Substitutions in a minibinder against an Xre-like antitoxin

A helical tryptophan, with a loop phenylalanine and several aliphatic side chains for company, marked the binding site on this target, an antitoxin Xre-like helix-turn-helix domain-containing protein from Pseudomonadota. The binder was a 68-residue minibinder. All structures and binding outcomes here were computed, and none was measured.

Target sequence: MLEPVQFAPEDVTVQPVAEADKITAIVKAVVRAADAWGLSNTEAAALFDVPSATWSRMKAGTYKGTLDQDKVTRASLLIGLFKGLRLLFNGPLTYGWPKSANTGPGFNGRTPVQVMCDGGIPAMMKVRQHIDALRGGV

Starting binder: SNIVDDDKIIDIYNFLMIEGVDPKKLKKLYKEEKKKKGSLTDEEVYELLKKVEPDNKILLENFKKFFL

In the starting model, binder helix 1 laid D11, N14, F15, M17 and I18 across a hydrophobic patch formed by target F89, L93, W97, I131 and L134, while binder E19 reached the target loop at N102 to G104. Binder helix 4 set I58 against target A101 and T103, and F66 against target P92, L93, G96 and S100. A script chose the substitutions, and each variant was made from, and compared with, the best design so far, called the incumbent.

1. Grafting N14V onto the starting design greatly loosened its predicted grip on the target. The helix 1 asparagine had rested against target F89, and with valine there the binder could not be placed reliably. Valine branches close to the backbone, which may have suited neither the helix nor the space beside F89. The starting design remained the incumbent.

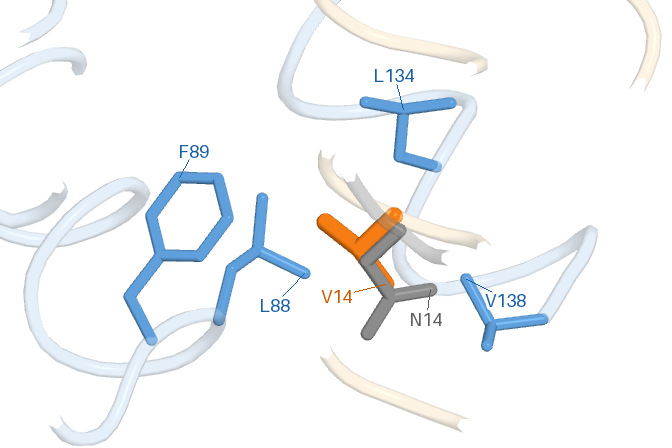
Binder N14V, with the old side chain in gray, the new one in orange, and target L88, F89, L134 and V138 in blue. The close-ups each come from a single predicted structure, whose polar contacts are dashed; the description keeps to bonds found in a majority of the models.

2. Engineered into the incumbent together, D11A and N14L sharply weakened predicted binding. Both original helix 1 residues had touched target F89, and the variant had no trustworthy bound arrangement to inspect. Two polar side chains became hydrophobic at once, so neither substitution could be blamed alone, and neither was kept.

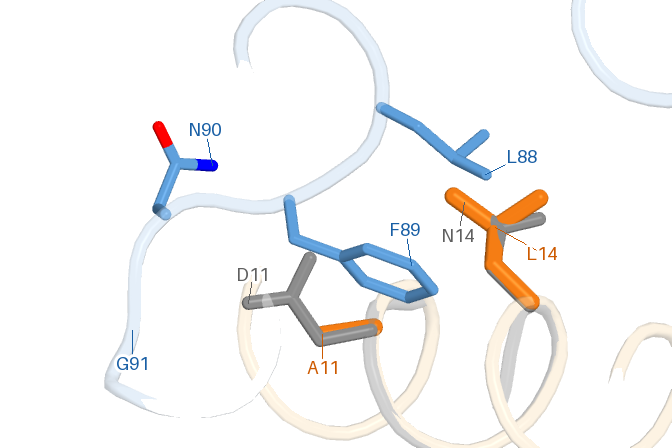
Binder D11A and N14L, laid onto the earlier design's pose, beside target L88, F89, N90 and G91.

3. Under F66G, the modelled interface became much weaker. The helix 4 phenylalanine had covered target P92, L93, G96 and S100, and without it the binder's position was uncertain. Glycine removes the ring and also makes a helix more flexible, and either effect could have contributed. Binder F66 stayed.

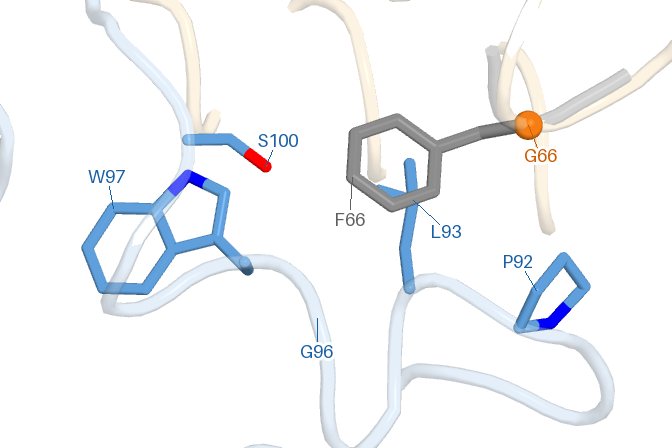
Binder F66G with target P92, L93, G96, W97 and S100.

4. The E19S variant was predicted to bind far better, and it became the incumbent. The helix 1 glutamate had hydrogen-bonded to target W97 and N102, and through its backbone to T103 and G104, whereas serine only grazed N102, T103 and G104. Those lost contacts did not explain a gain. Possibly the glutamate's bonds had failed to repay the cost of drawing a negative charge out of water.

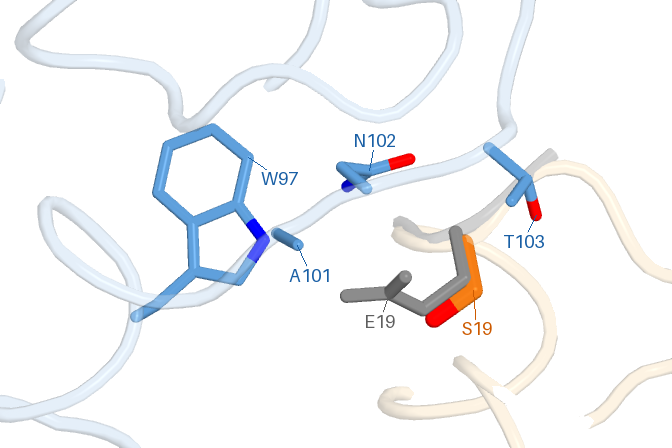
Binder E19S with target W97, A101, N102 and T103.

5. Within the binder, D11L decreased predicted affinity and was dropped. In the incumbent, this aspartate lay against target F89 and hydrogen-bonded to the backbone of N90. Leucine kept the F89 contact but could not make the bond, and binder N14 lost touch with target L88. A greasy side chain apparently could not stand in for a polar link to this loop.

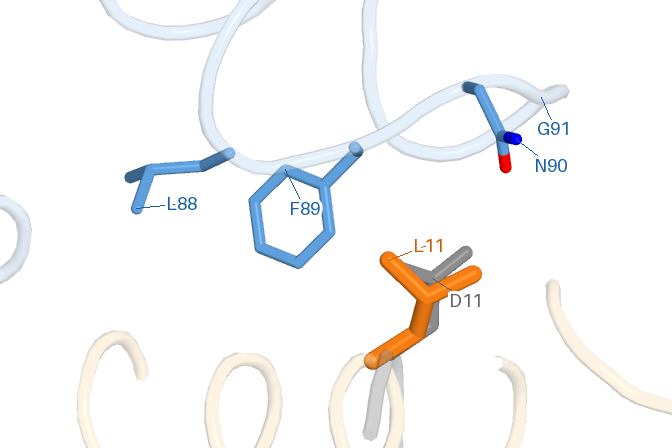
Binder D11L beside target L88, F89, N90 and G91.

6. Grafting F66A onto the incumbent greatly loosened its computed grip, so phenylalanine was retained. With the ring gone from target P92, L93, G96 and S100, no dependable binding geometry emerged. Alanine favors helices, so this result pointed to lost packing as the problem it shared with glycine.

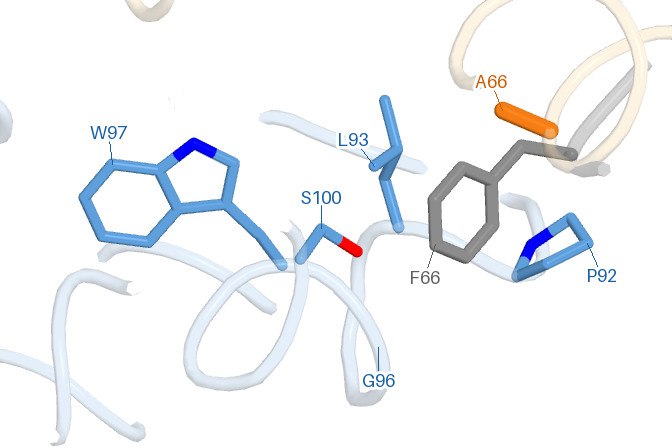
Binder F66A facing target P92, L93, G96, W97 and S100.

7. Engineered in as a pair, I18L and F63Y tightened predicted binding, and both were carried forward. In helix 1, leucine kept isoleucine's contacts with target F89, W97, I131 and L134 and its backbone bond to N102, while trading a backbone bond to H130 for packing against it. Position 63, in helix 4, made no consistent target contact before or after. A better fit of leucine seemed the likelier cause, though this variant did not separate the two.

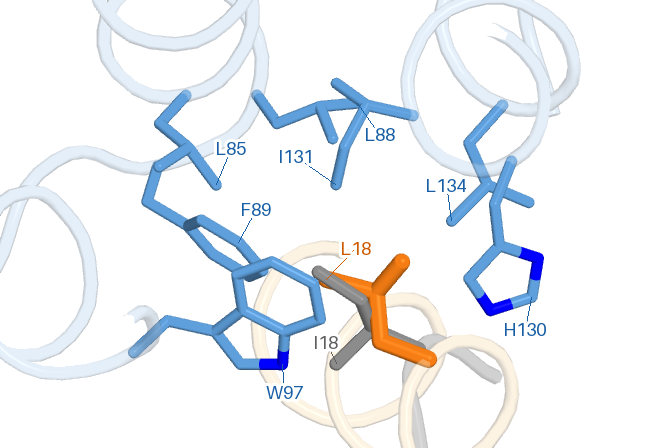
Binder I18L among target F89, W97, H130, I131 and L134.

8. Under M17R, the predicted interface became neither stronger nor weaker, and methionine stayed. This helix 1 residue had touched target L134 and V138. Arginine kept only L134, while the backbone of binder L18 gained a bond to target H130. The aliphatic stem of arginine may have replaced enough of the methionine.

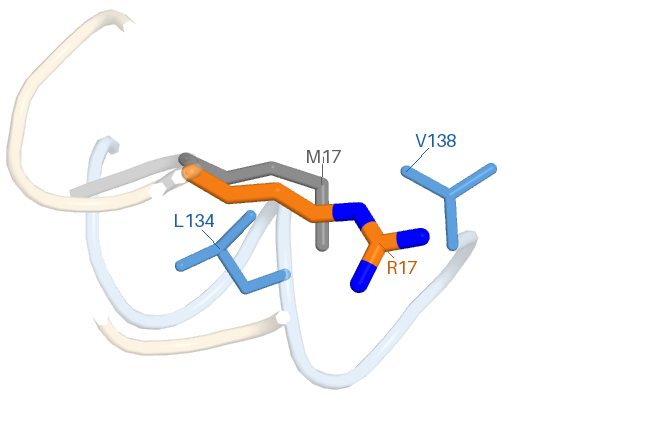
Binder M17R near target L134 and V138.

9. The F15M variant bound better in the prediction and took over as incumbent. Both side chains reached from helix 1 to target L93, and the new contacts appeared elsewhere: binder D7 and D11 settled against target N90, and D11 gained a hydrogen bond to the backbone of G91. The slimmer, more flexible methionine may have let the helix sit closer to that loop.

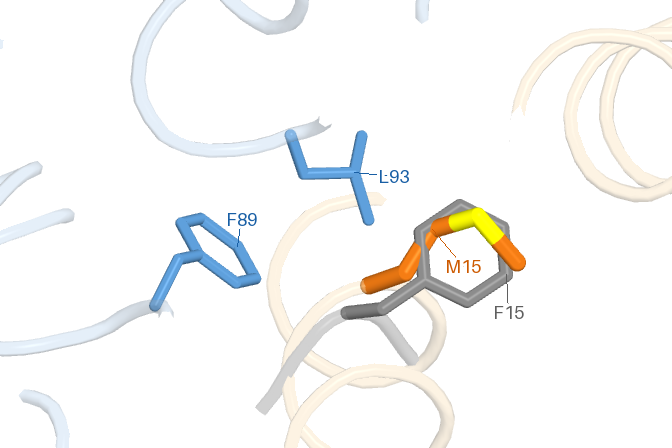
Binder F15M with target F89 and L93.

10. Within the binder, the reversion L18I lowered predicted affinity, so leucine stayed. Isoleucine still met target F89, W97, I131 and L134, but exchanged packing against H130 for a backbone bond. Binder D7 lost target N90 and binder M17 lost target L134, although binder N14 gained a bond to the target L88 backbone. With binder Y63 unchanged, this isolated a preference for leucine, probably a matter of shape since the two side chains are isomers.

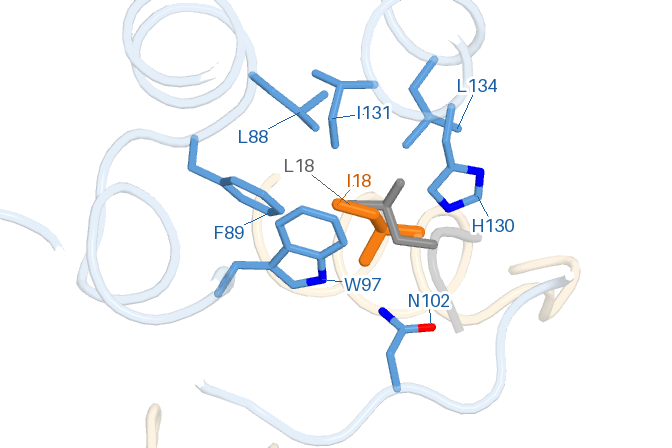
Binder L18I among target F89, W97, N102, H130, I131 and L134.

11. Grafting L18Q onto the incumbent loosened its modelled grip by a wide margin, and it was discarded. Glutamine hydrogen-bonded to target W97 and N102, but of leucine's packing partners it retained only W97, giving up F89, H130, I131 and L134. Binder D7 also left target N90. New polar bonds were apparently poor compensation for leaving a hydrophobic pocket underfilled.

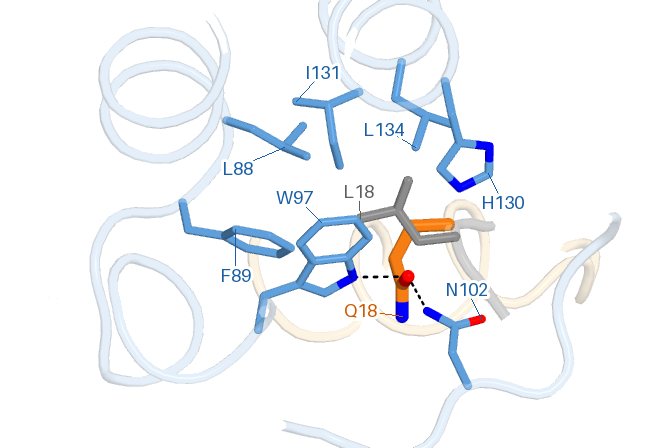
Binder L18Q among target F89, W97, N102, H130, I131 and L134.

12. Engineered into the incumbent, N14A preserved predicted binding but was not adopted. Asparagine had touched target L88, F89 and L134, and alanine touched L88, F89 and V138. The amide therefore looked dispensable. The earlier loss with valine more plausibly reflected its branched shape, although that test used a different incumbent.

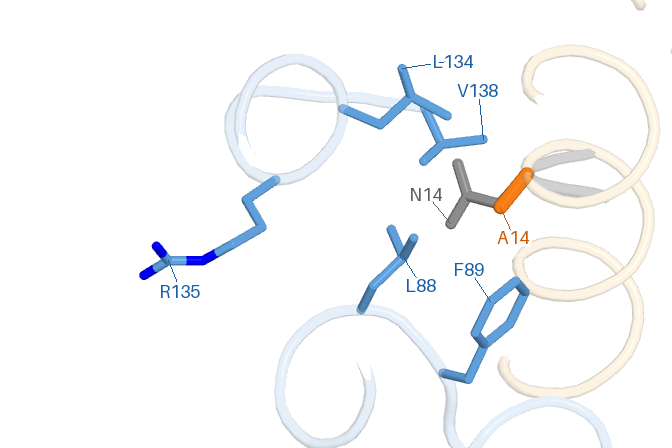
Binder N14A beside target L88, F89, L134, R135 and V138.

13. Under K27F, the computed interface was about as strong as before, and lysine stayed. This helix 2 residue had only brushed target V138, and phenylalanine found no lasting partner. Binder D11 gained a bond to target N90, and binder N14 one to the target L88 backbone, without evident benefit. Position 27 probably lay too far out for a ring to help.

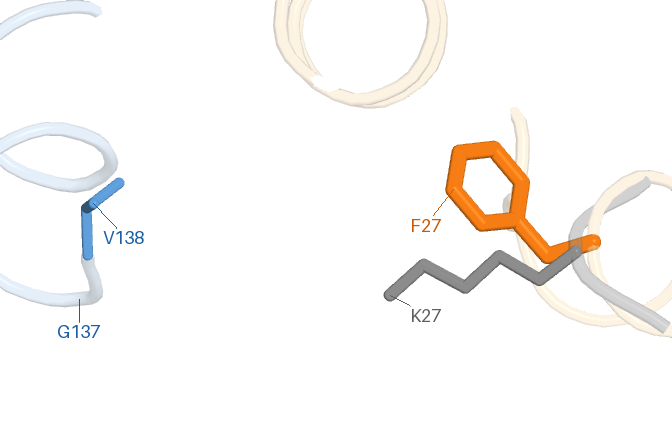
Binder K27F near target G137 and V138.

14. The variant combining L18I and N56D was predicted to bind worse and was set aside. Isoleucine again gave up packing against target H130, this time losing the backbone bond to N102 too. Binder loop residue 56 made only glancing contact with target T103 in either form. The decline resembled that of L18I alone, so N56D showed no clear effect of its own.

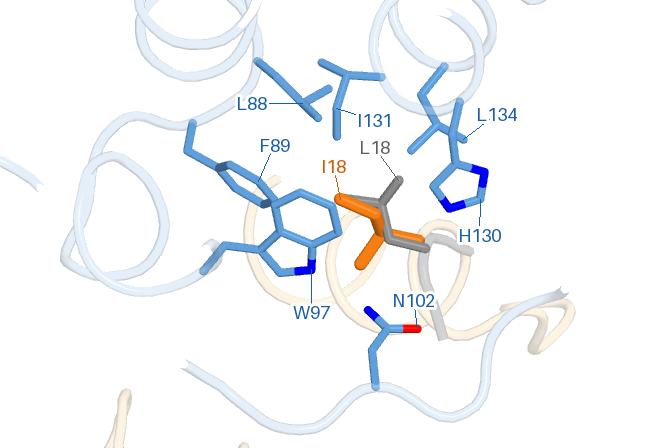
Binder L18I with target F89, W97, N102, H130, I131 and L134.

15. Within the binder, D11N decreased expected affinity steeply, and aspartate was kept. Asparagine held on to target F89 and the bond to the N90 backbone, but lost the packing against N90 and the bond to the G91 backbone. Binder D7 also slipped off N90. A carboxylate accepts hydrogen bonds at both oxygens, which may have matched this loop's backbone NH groups in a way the similarly sized amide could not.

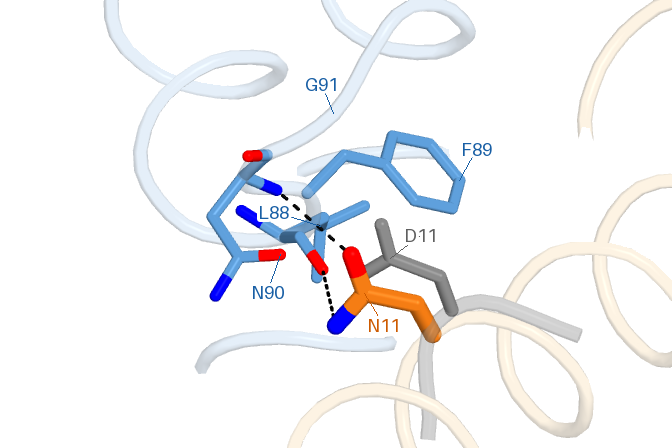
Binder D11N beside target L88, F89, N90 and G91.

16. Grafting L18I and S19D onto the incumbent greatly loosened its predicted grip, and neither was retained. Isoleucine lost the packing against target H130 and the backbone bond to N102. Aspartate kept the backbone bonds that serine by then made to target T103 and G104, and added contact with N102. The loss exceeded that of L18I alone, suggesting that a negative charge at binder position 19 was costly, as glutamate had implied.

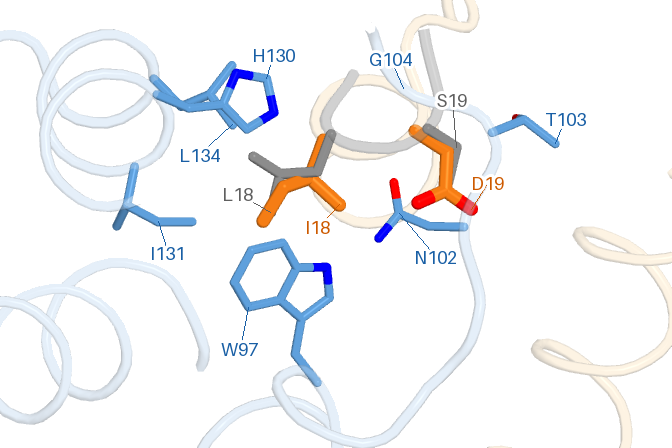
Binder L18I and S19D with target W97, N102, T103, G104, H130, I131 and L134.

17. Engineered in alone, S19N left predicted binding about the same, so serine stayed. Asparagine lay against target N102 and added side-chain hydrogen bonds to T103, while the backbone bond to G104 disappeared. Since asparagine is about the size of aspartate, its tolerance suggested that charge mattered more than bulk here.

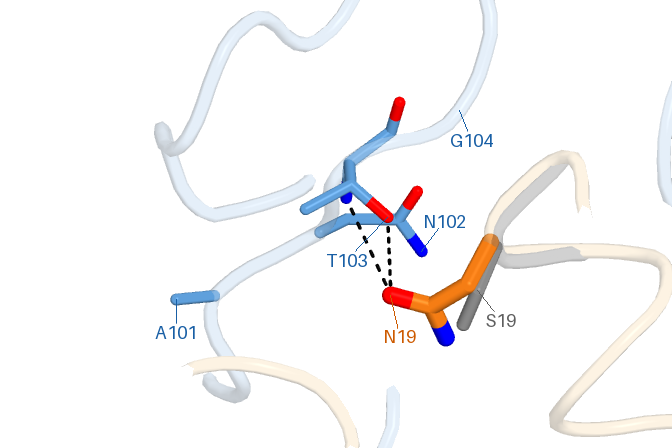
Binder S19N beside target A101, N102, T103 and G104.

18. Under D7N and F66W together, the modelled interface became neither stronger nor weaker, and the incumbent stood. In helix 1, asparagine touched target N90 just as aspartate had. Tryptophan covered target P92, L93 and G96 and replaced packing against S100 with a hydrogen bond. Another aromatic ring thus seemed acceptable at binder position 66, though the two substitutions could have offset each other.

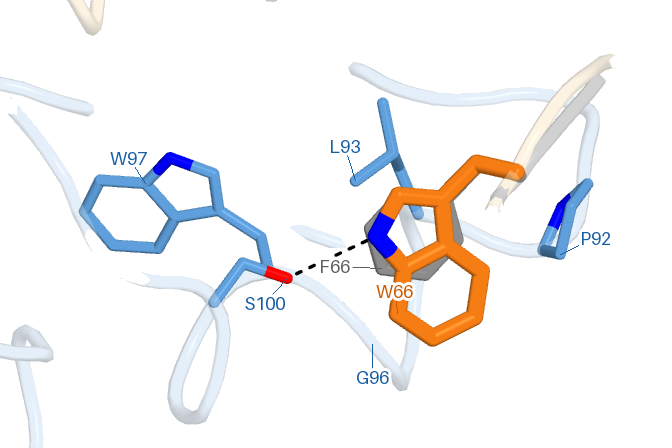
Binder F66W facing target P92, L93, G96, W97 and S100.

19. The D11G variant was predicted to bind far worse and was rejected. Glycine merely skimmed target L88 and F89, with no side chain to bond to the N90 and G91 backbone, and binder S19 lost its backbone bond to target G104. Removing the carboxylate probably released the loop, and a more flexible helix may have added to the damage.

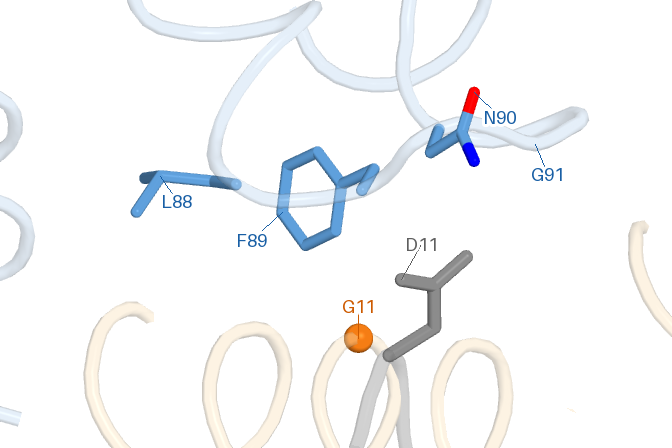
Binder D11G beside target L88, F89, N90 and G91.

The best design overall was variant 9, which carried F15M, I18L, E19S and F63Y. It had a confidently modelled interface and was predicted to bind far better than the starting design.

Final binder: SNIVDDDKIIDIYNMLMLSGVDPKKLKKLYKEEKKKKGSLTDEEVYELLKKVEPDNKILLENYKKFFL

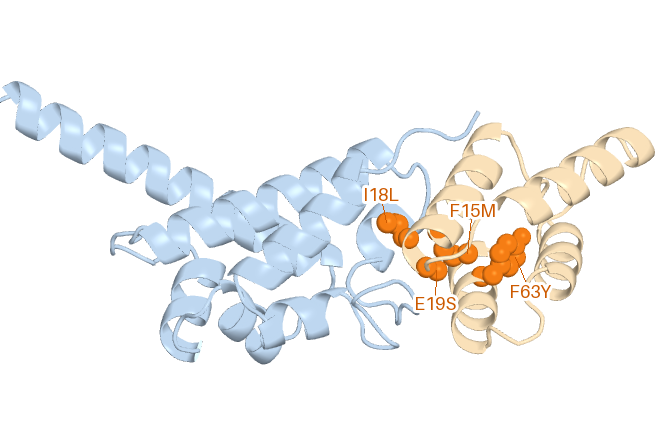
The whole final complex, with the target in pale blue, the binder in pale orange and the side chains that differ from the start as orange spheres.

The predictions favored an interface carried by binder positions 11, 18 and 66. Position 11 needed aspartate, hydrogen-bonded to the backbone of target N90 and G91, and leucine, glycine and even asparagine all fell short. Position 18 did best with leucine in the pocket formed by target F89, W97, H130, I131 and L134, where isoleucine was worse and polar glutamine much worse. Position 66 called for a large aromatic side chain over target P92, L93 and G96. Phenylalanine served, tryptophan appeared tolerable, and alanine and glycine were the substitutions to avoid.

Around those anchors, the predictions favored a neutral polar residue, serine or asparagine, at binder position 19 beside the target's N102 to G104 loop, and disfavored acidic ones. They preferred methionine to phenylalanine at binder position 15, against target L93. Binder position 14 accepted asparagine or alanine but fared badly with valine, while the substitutions tried at 17 and 27 made little difference. Extra hydrogen bonds alone were a poor guide to predicted affinity, which seemed to depend more on matching each side chain's shape and charge to its own part of the target.